Client: The target is a DUF6924 domain-containing protein from Pseudonocardia: MEFPATRRCPLVRTASDTGEGPWNELLGIITPAVFDVVTEDLFGDWPVDRVVAFALEDGVAERHPLLFVVDERTLTDHGFPVVAADLRDEPGRTLRIAAIQLWSVGTDVPHGAVEFAAYADQAQLQPDRVFRGFG

The starting nanobody is: DVQLVESGGGLVQAGGSLGLSCAASGTIINIFKIGWYRQAPGKQREMVATSFSNGLINYADSAKGRFTISRDNAKNTVYLQMNSLKPEDTAVYYCNYYDFDDDGDIDAYWGQGTQVTVSS

Backbone model:
Amino acid sequence: MEFPATRRCPLVRTASDTGEGPWNELLGIITPAVFDVVTEDLFGDWPVDRVVAFALEDGVAERHPLLFVVDERTLTDHGFPVVAADLRDEPGRTLRIAAIQLWSVGTDVPHGAVEFAAYADQAQLQPDRVFRGFG
Amino acid sequence: DVQLVESGGGLVQAGGSLGLSCAASGTIINIFKIGWYRQAPGKQREMVATSFSNGLINYADSAKGRFTISRDNAKNTVYLQMNSLKPEDTAVYYCNYYDFDDDGDIDAYWGQGTQVTVSS
């Protein structure tokens, strides 16, 4: 199995138990998207760490600095906390980011205007460890 | 095609204020992000302030509390009010727009930049 080729940073879904309602609500928040949503169910029930490790082993970092993962927590928790994985600066480091902020990380990290670490460090300061803003 | 014109840069003493503006002209379909970035000599371009069509505003830590991003949709113009300026704010300031076209593809537009110099 190869990681799907995408034009922009990929977003993949691992959540297999959640109905299509929460998924469609998330798509409404993040669409139009600054990343490519992988629609094939290739990673159903994979742990996030396994998806990230596979992306790194399969050379996704050669094309993309970021990977996004939608898991069960994303689709059930307040604010749709999407996993963002750093593939470039600290490969394998992850953070949870509220869906409303996905445009921010997806447009400012690839060009180096904001470091991935700035988002991830801010998230660590929150009680639920979800990035919702810099202030 | 879209053109961005920054203005308002100049020389100011530390502690002073400047207001930057960025006017967009041309055909714009669906702007989802407007931002101000800066680049000092020998450094990478960094985010200063961003404003998104979903209502979010982000500031870099170095700008928070001193700088304010705002927009006038009727004029297709974004502003950056910079107060309590410090010598480390010296940089070329760029405005940036991200627009979704009819196909959902992303177009990013950058201005040519305006110099801000803060003397001690």
């Amino acid at each position: 199995m190869e990681f799907p080729a995408t034009r922009r940073c990929p977003l993949v879904r691992t959540a297999s138990d959640t109905g299509e309602g929460p998924w469609n609500e998330l798509l409404g928040i993040i669409t139009p998207a600054v990343f490519d949503v992988v629609t094939e169910d290739l990673f159903g029930d994979w742990p996030v760490d396994r998806v990230v490790a596979f992306a790194l082993e399969d050379g996704v970092a050669e094309r993309h600095p970021l990977l996004f993962v939608v898991d069960e927590r994303t689709l059930t928790d307040h604010g749709f906390p999407v996993v963002a994985a750093d593939l470039r600066d600290e490969p394998g480091r992850t953070l949870r980011i509220a869906a409303i902020q996905l445009w921010s990380v997806g447009t400012d990290v690839p060009h180096g205007a904001v470091e991935f670490a700035a988002y991830a460090d801010q998230a660590q300061l929150q009680p639920d460890r979800v990035f919702r803003g810099f202030g | 095609d879209v053109q961005l014109v920054e203005s308002g840069g100049g020389l100011v003493q530390a502690g002073g204020s400047l207001g930057l503006s960025c006017a967009a002209s041309g055909t714009i379909i669906n702007i989802f992000k407007i931002g101000w970035y800066r680049q000092a000599p020998g450094k990478q371009r960094e985010m200063v302030a961003t404003s998104f069509s979903n209502g979010l505003i982000n500031y870099a830590d170095s700008a928070k509390g001193r700088f304010t991003i705002s927009r006038d949709n009727a004029k297709n113009t974004v502003y950056l009010q910079m107060n309590s300026l410090k010598p480390e704010d010296t940089a070329v300031y760029y405005c940036n727009y991200y627009d979704f076209d009819d196909d959902g593809d992303i177009d990013a537009y950058w201005g040519q930049g305006t110099q801000v110099t803060v003397s001690s």

Consultant: All structures and binding changes here are predicted, not measured.

Client: Numbering sequentially, the binder's CDR3 Tyr98 rests against target Thr107. Does Y98Q reduce affinity?

Consultant: Yes, predicted affinity falls sharply. Gln98 hydrogen-bonds to Thr107's backbone and touches target His111, but apparently cannot replace an aromatic ring's broad surface.

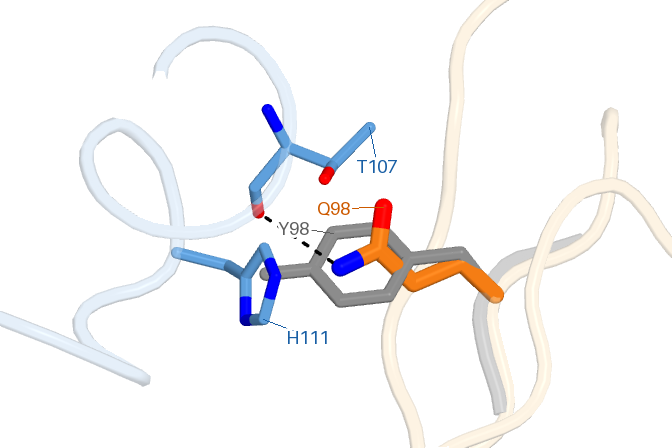
Y98Q by target Thr107 and His111, with the old side chain overlaid in gray, the new one orange and target residues blue. Each close-up shows one of several predicted models, with close polar atoms joined by dashes; the discussion ignores those that don't recur across predictions.

Client: Binder Ile28, in CDR1, has no lasting target contact, while Tyr98 meets Thr107. Is binding diminished with I28D plus Y98F?

Consultant: Yes, predicted binding is diminished. Asp28 stays off the target, and Phe98 lies against target Thr107 and His111. Neither change can be blamed individually.

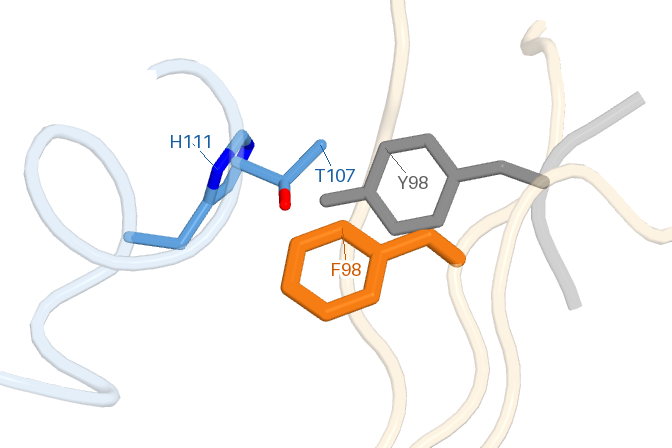
Y98F beside target Thr107 and His111.

Client: The binder's CDR2 Tyr59 grazes target Phe134. With Y59F, does it hold on differently?

Consultant: Yes, it is predicted to lose hold. Phe59 grazes the same residue, so its contacts leave the decline unexplained.

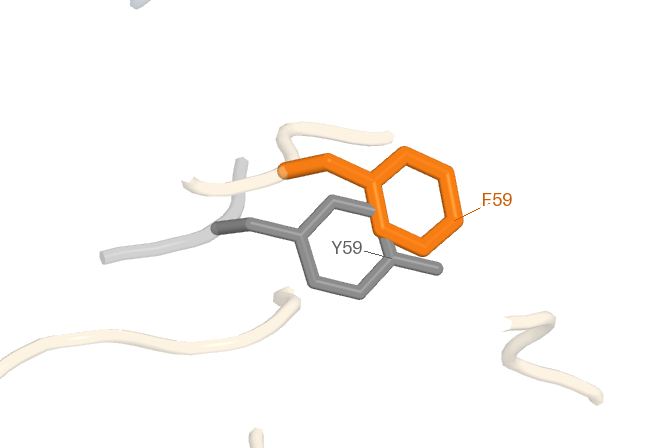
Y59F, with no target residue close enough to draw.

Client: Binder Asn30, in CDR1, makes no steady contact. What does N30I do?

Consultant: Decline, as predicted. Ile30 makes none either; perhaps the polar residue helps shape the loop.

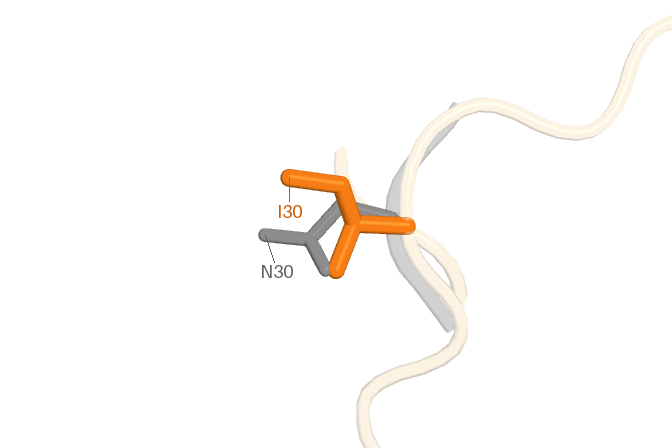
N30I, overlaid, with no target residue near enough to show.

Client: The binder's CDR1 Lys33 hydrogen-bonds to target Thr107 and forms a salt bridge with Asp108. Its CDR2 Asn54 bonds to target Ile100's backbone and touches Trp103. Do K33P and N54E push affinity up or down?

Consultant: Far down, by prediction. Pro33 touches Trp103, Glu54 has no stable partner, and the binder shifts. Losing the salt bridge plausibly hurts, though either change could contribute.

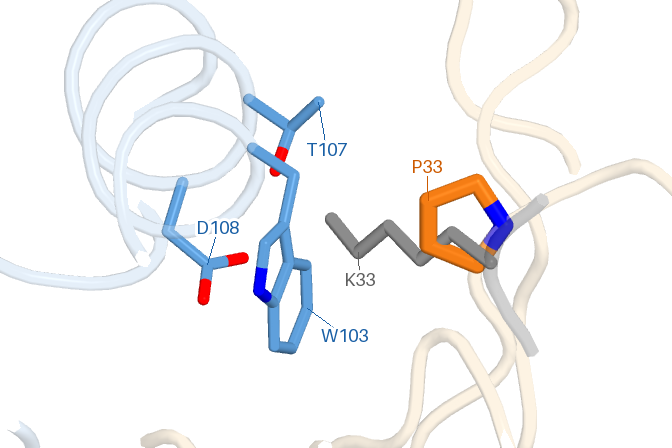
K33P with target Trp103, Thr107 and Asp108.

Client: In the binder's CDR2, Leu56 leans on target Gln101 and Tyr59 brushes Phe134. Is L56D with Y59E an improvement or a regression?

Consultant: A large predicted regression. Neither new residue keeps a target contact, and the binder moves. Carboxylates probably prefer water to this surface.

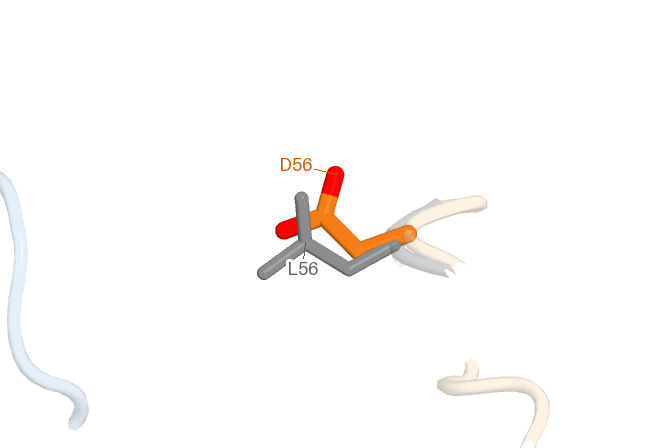
L56D, overlaid, with no target residue within drawing range.

Client: The binder's CDR2 Thr50 skims target Asp108, and its CDR3 Phe100 rests on target Pro32 and Ala33. Do T50R and F100Y reduce affinity?

Consultant: Yes, predicted affinity drops steeply, and no reliable binding arrangement emerges. Arginine might be too bulky there despite the nearby acid, but its effect isn't isolated.

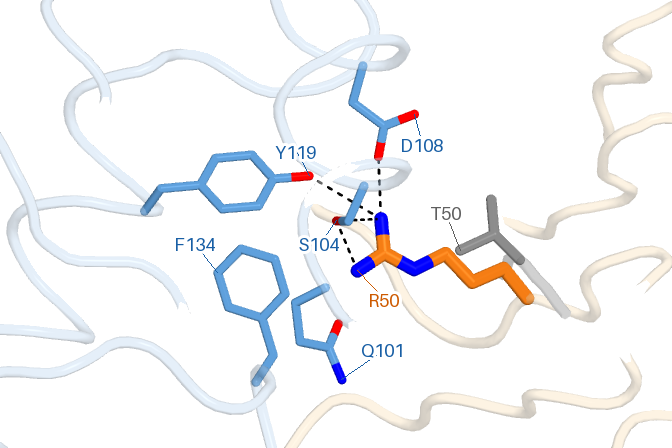
T50R among target Gln101, Ser104, Asp108, Tyr119 and Phe134.

Client: In the binder's CDR3, Gly104 just reaches target Arg8, and Ile106 sits against Val34. Is binding diminished with G104F and I106E?

Consultant: Yes, in the prediction. Phe104 lies against Arg8 and makes a backbone hydrogen bond with it, while Glu106 only brushes it. Losing the hydrophobic Val34 contact or glycine's flexibility may outweigh those gains.

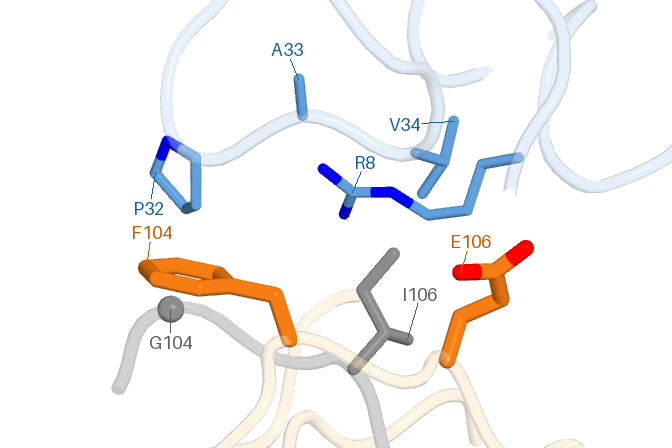
G104F and I106E near target Arg8, Pro32, Ala33 and Val34.

Client: Binder Leu56 touches target Gln101, and binder Phe100 touches Pro32 and Ala33. With L56F and F100L, does the hold change?

Consultant: Yes, it is predicted to hold on better. Phe56 reaches target Ile100, while Leu100 has no steady contact. Elsewhere, binder Phe32 picks up target Ala33, and binder Arg45 bonds to target Gly112's backbone. A larger hydrophobic face against Ile100 could help, but the credit cannot be divided. Both changes carry forward into the best design so far.

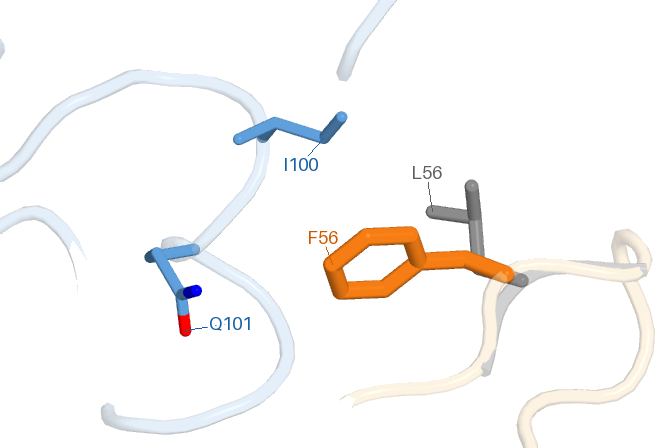
L56F, overlaid, beside target Ile100 and Gln101.

Client: The binder's CDR2 Phe52 lies on target Trp103 and Ser104. Its Tyr98 now touches target Thr107 and His111 and bonds to Thr107's backbone. What follows from F52W plus Y98R?

Consultant: Decline, predicted to be severe. The binder finds no dependable placement, so contacts offer no explanation. Tryptophan may crowd the site, or arginine may substitute poorly for a ring.

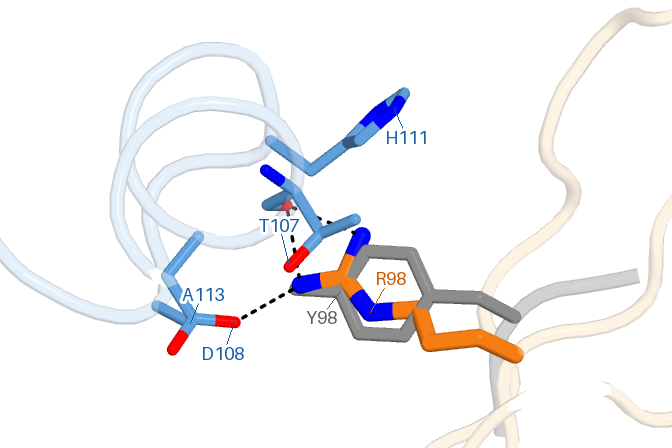
Y98R near target Thr107, Asp108, His111 and Ala113.

Client: Binder Tyr98 still has that backbone bond and touches Thr107 and His111. Does Y98F alone push affinity up or down?

Consultant: Up, by prediction, so it joins the best design so far. Phe98 keeps both packing contacts without the hydrogen bond. The ring seems to be what counts, and the hydroxyl may not repay the cost of leaving water. The earlier decline could reflect I28D or the different background.

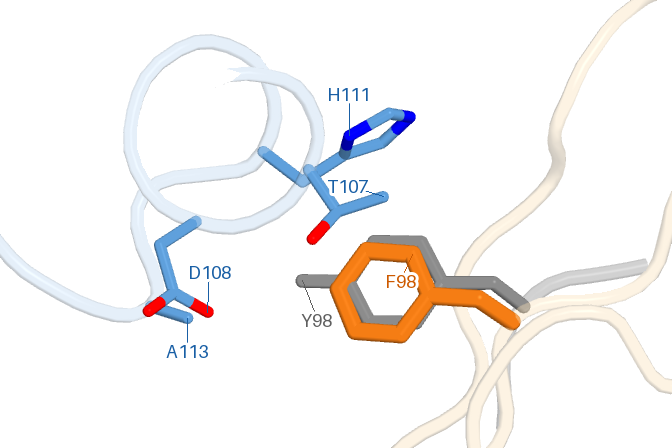
Y98F near target Thr107, Asp108, His111 and Ala113.

Client: Binder Phe52 covers target Trp103 and Ser104. Is F52L an improvement or a regression over the best design so far?

Consultant: A major predicted regression. Leu52 keeps Trp103 but loses Ser104, suggesting that a smaller, branched side chain cannot cover this stretch of helix as the flat ring does.

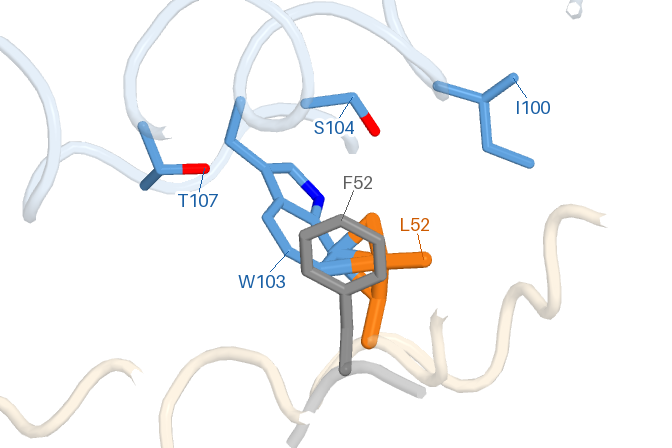
F52L with target Ile100, Trp103, Ser104 and Thr107.

Client: In the binder's CDR2, Asn54 touches target Trp103 and Asn58 hydrogen-bonds to Gln101. Do N54P and N58D reduce affinity?

Consultant: Yes, predicted affinity falls greatly. Pro54 loses its contact, and Asp58 merely skims target Gln101, Gly133 and Phe134. Proline could distort the loop, while aspartate's side chain cannot donate a hydrogen bond; either might be responsible.

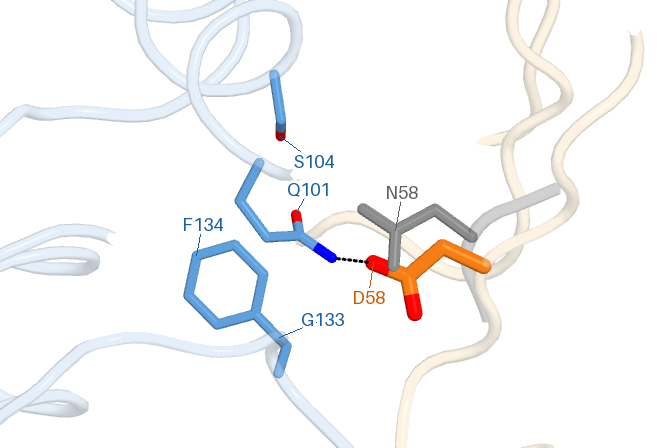
N58D near target Gln101, Ser104, Gly133 and Phe134.

Client: Binder Lys33 bonds to target Thr107 and pairs with Asp108. Is binding diminished with K33S?

Consultant: Yes, predicted binding is greatly diminished. Ser33 makes no lasting contact, presumably being too short as well as uncharged. This single change points to lysine's reach and charge as important.

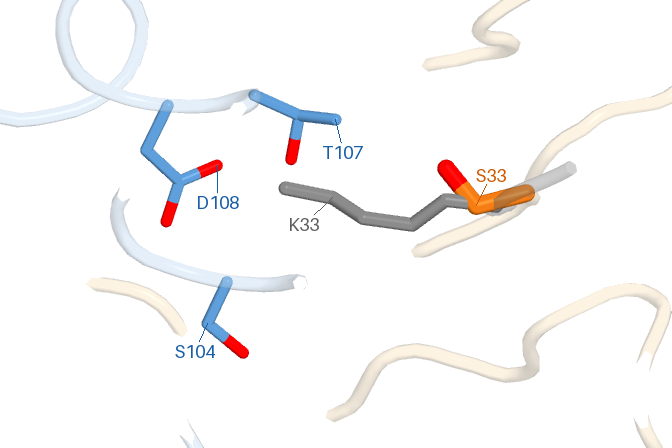
K33S beside target Ser104, Thr107 and Asp108.

Client: In the binder's CDR3, Phe98 rests on target Thr107 and His111, and Ala108 also touches His111. With F98R and A108T, does the hold change?

Consultant: Yes, it is predicted to lose much of its hold, with no trustworthy arrangement on the target. That fits a preference for a ring at 98, although the bulkier threonine could also interfere.

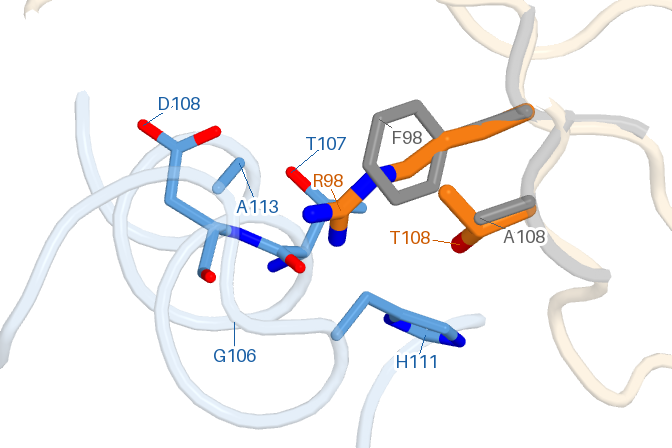
F98R and A108T laid onto the earlier pose, near target Gly106, Thr107, Asp108, His111 and Ala113.

Client: Which design is best overall?

Consultant: The one carrying L56F, Y98F and F100L, predicted to bind far better than the start, with a confidently modelled interface: DVQLVESGGGLVQAGGSLGLSCAASGTIINIFKIGWYRQAPGKQREMVATSFSNGFINYADSAKGRFTISRDNAKNTVYLQMNSLKPEDTAVYYCNYFDLDDDGDIDAYWGQGTQVTVSS

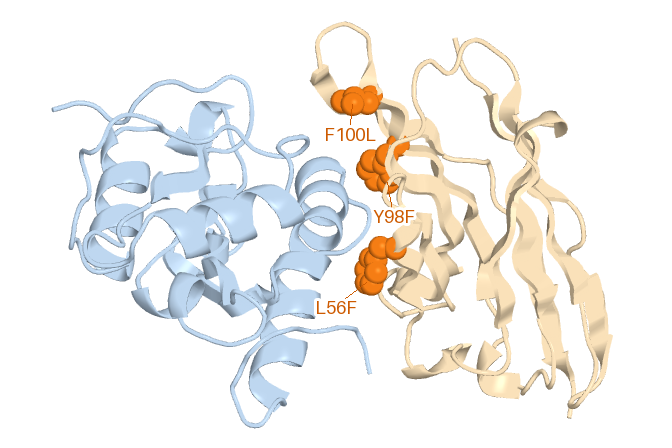
The final complex, with the target pale blue, the binder pale orange and the changed side chains as orange spheres.

Client: What does this target want from a binder?

Consultant: The predictions favor aromatic cover along the target's helical surface from Ile100 to His111. Single changes support binder Phe52 over Trp103 and Ser104, and Phe98 against Thr107 and His111. Binder Phe56 meets Ile100 and Gln101, though it was only tried alongside F100L. Among these rings, the predictions favor a long, positive Lys33 reaching target Asp108.

Other modelled contacts were never probed singly: binder Phe32 on target Ala33, Val34, Trp103 and Thr107, binder Tyr37 bonding to Asp108, binder Asn58 bonding to Gln101, and binder Asp105 pairing with Arg7.

The predictions argue against shrinking binder residues 33 or 52, or giving up the ring at 98. Combinations that put acids or proline into CDR2, or arginine at 50 or 98, also fared badly. Even binder Asn30 and Tyr59, with little or no target contact, appear worth keeping.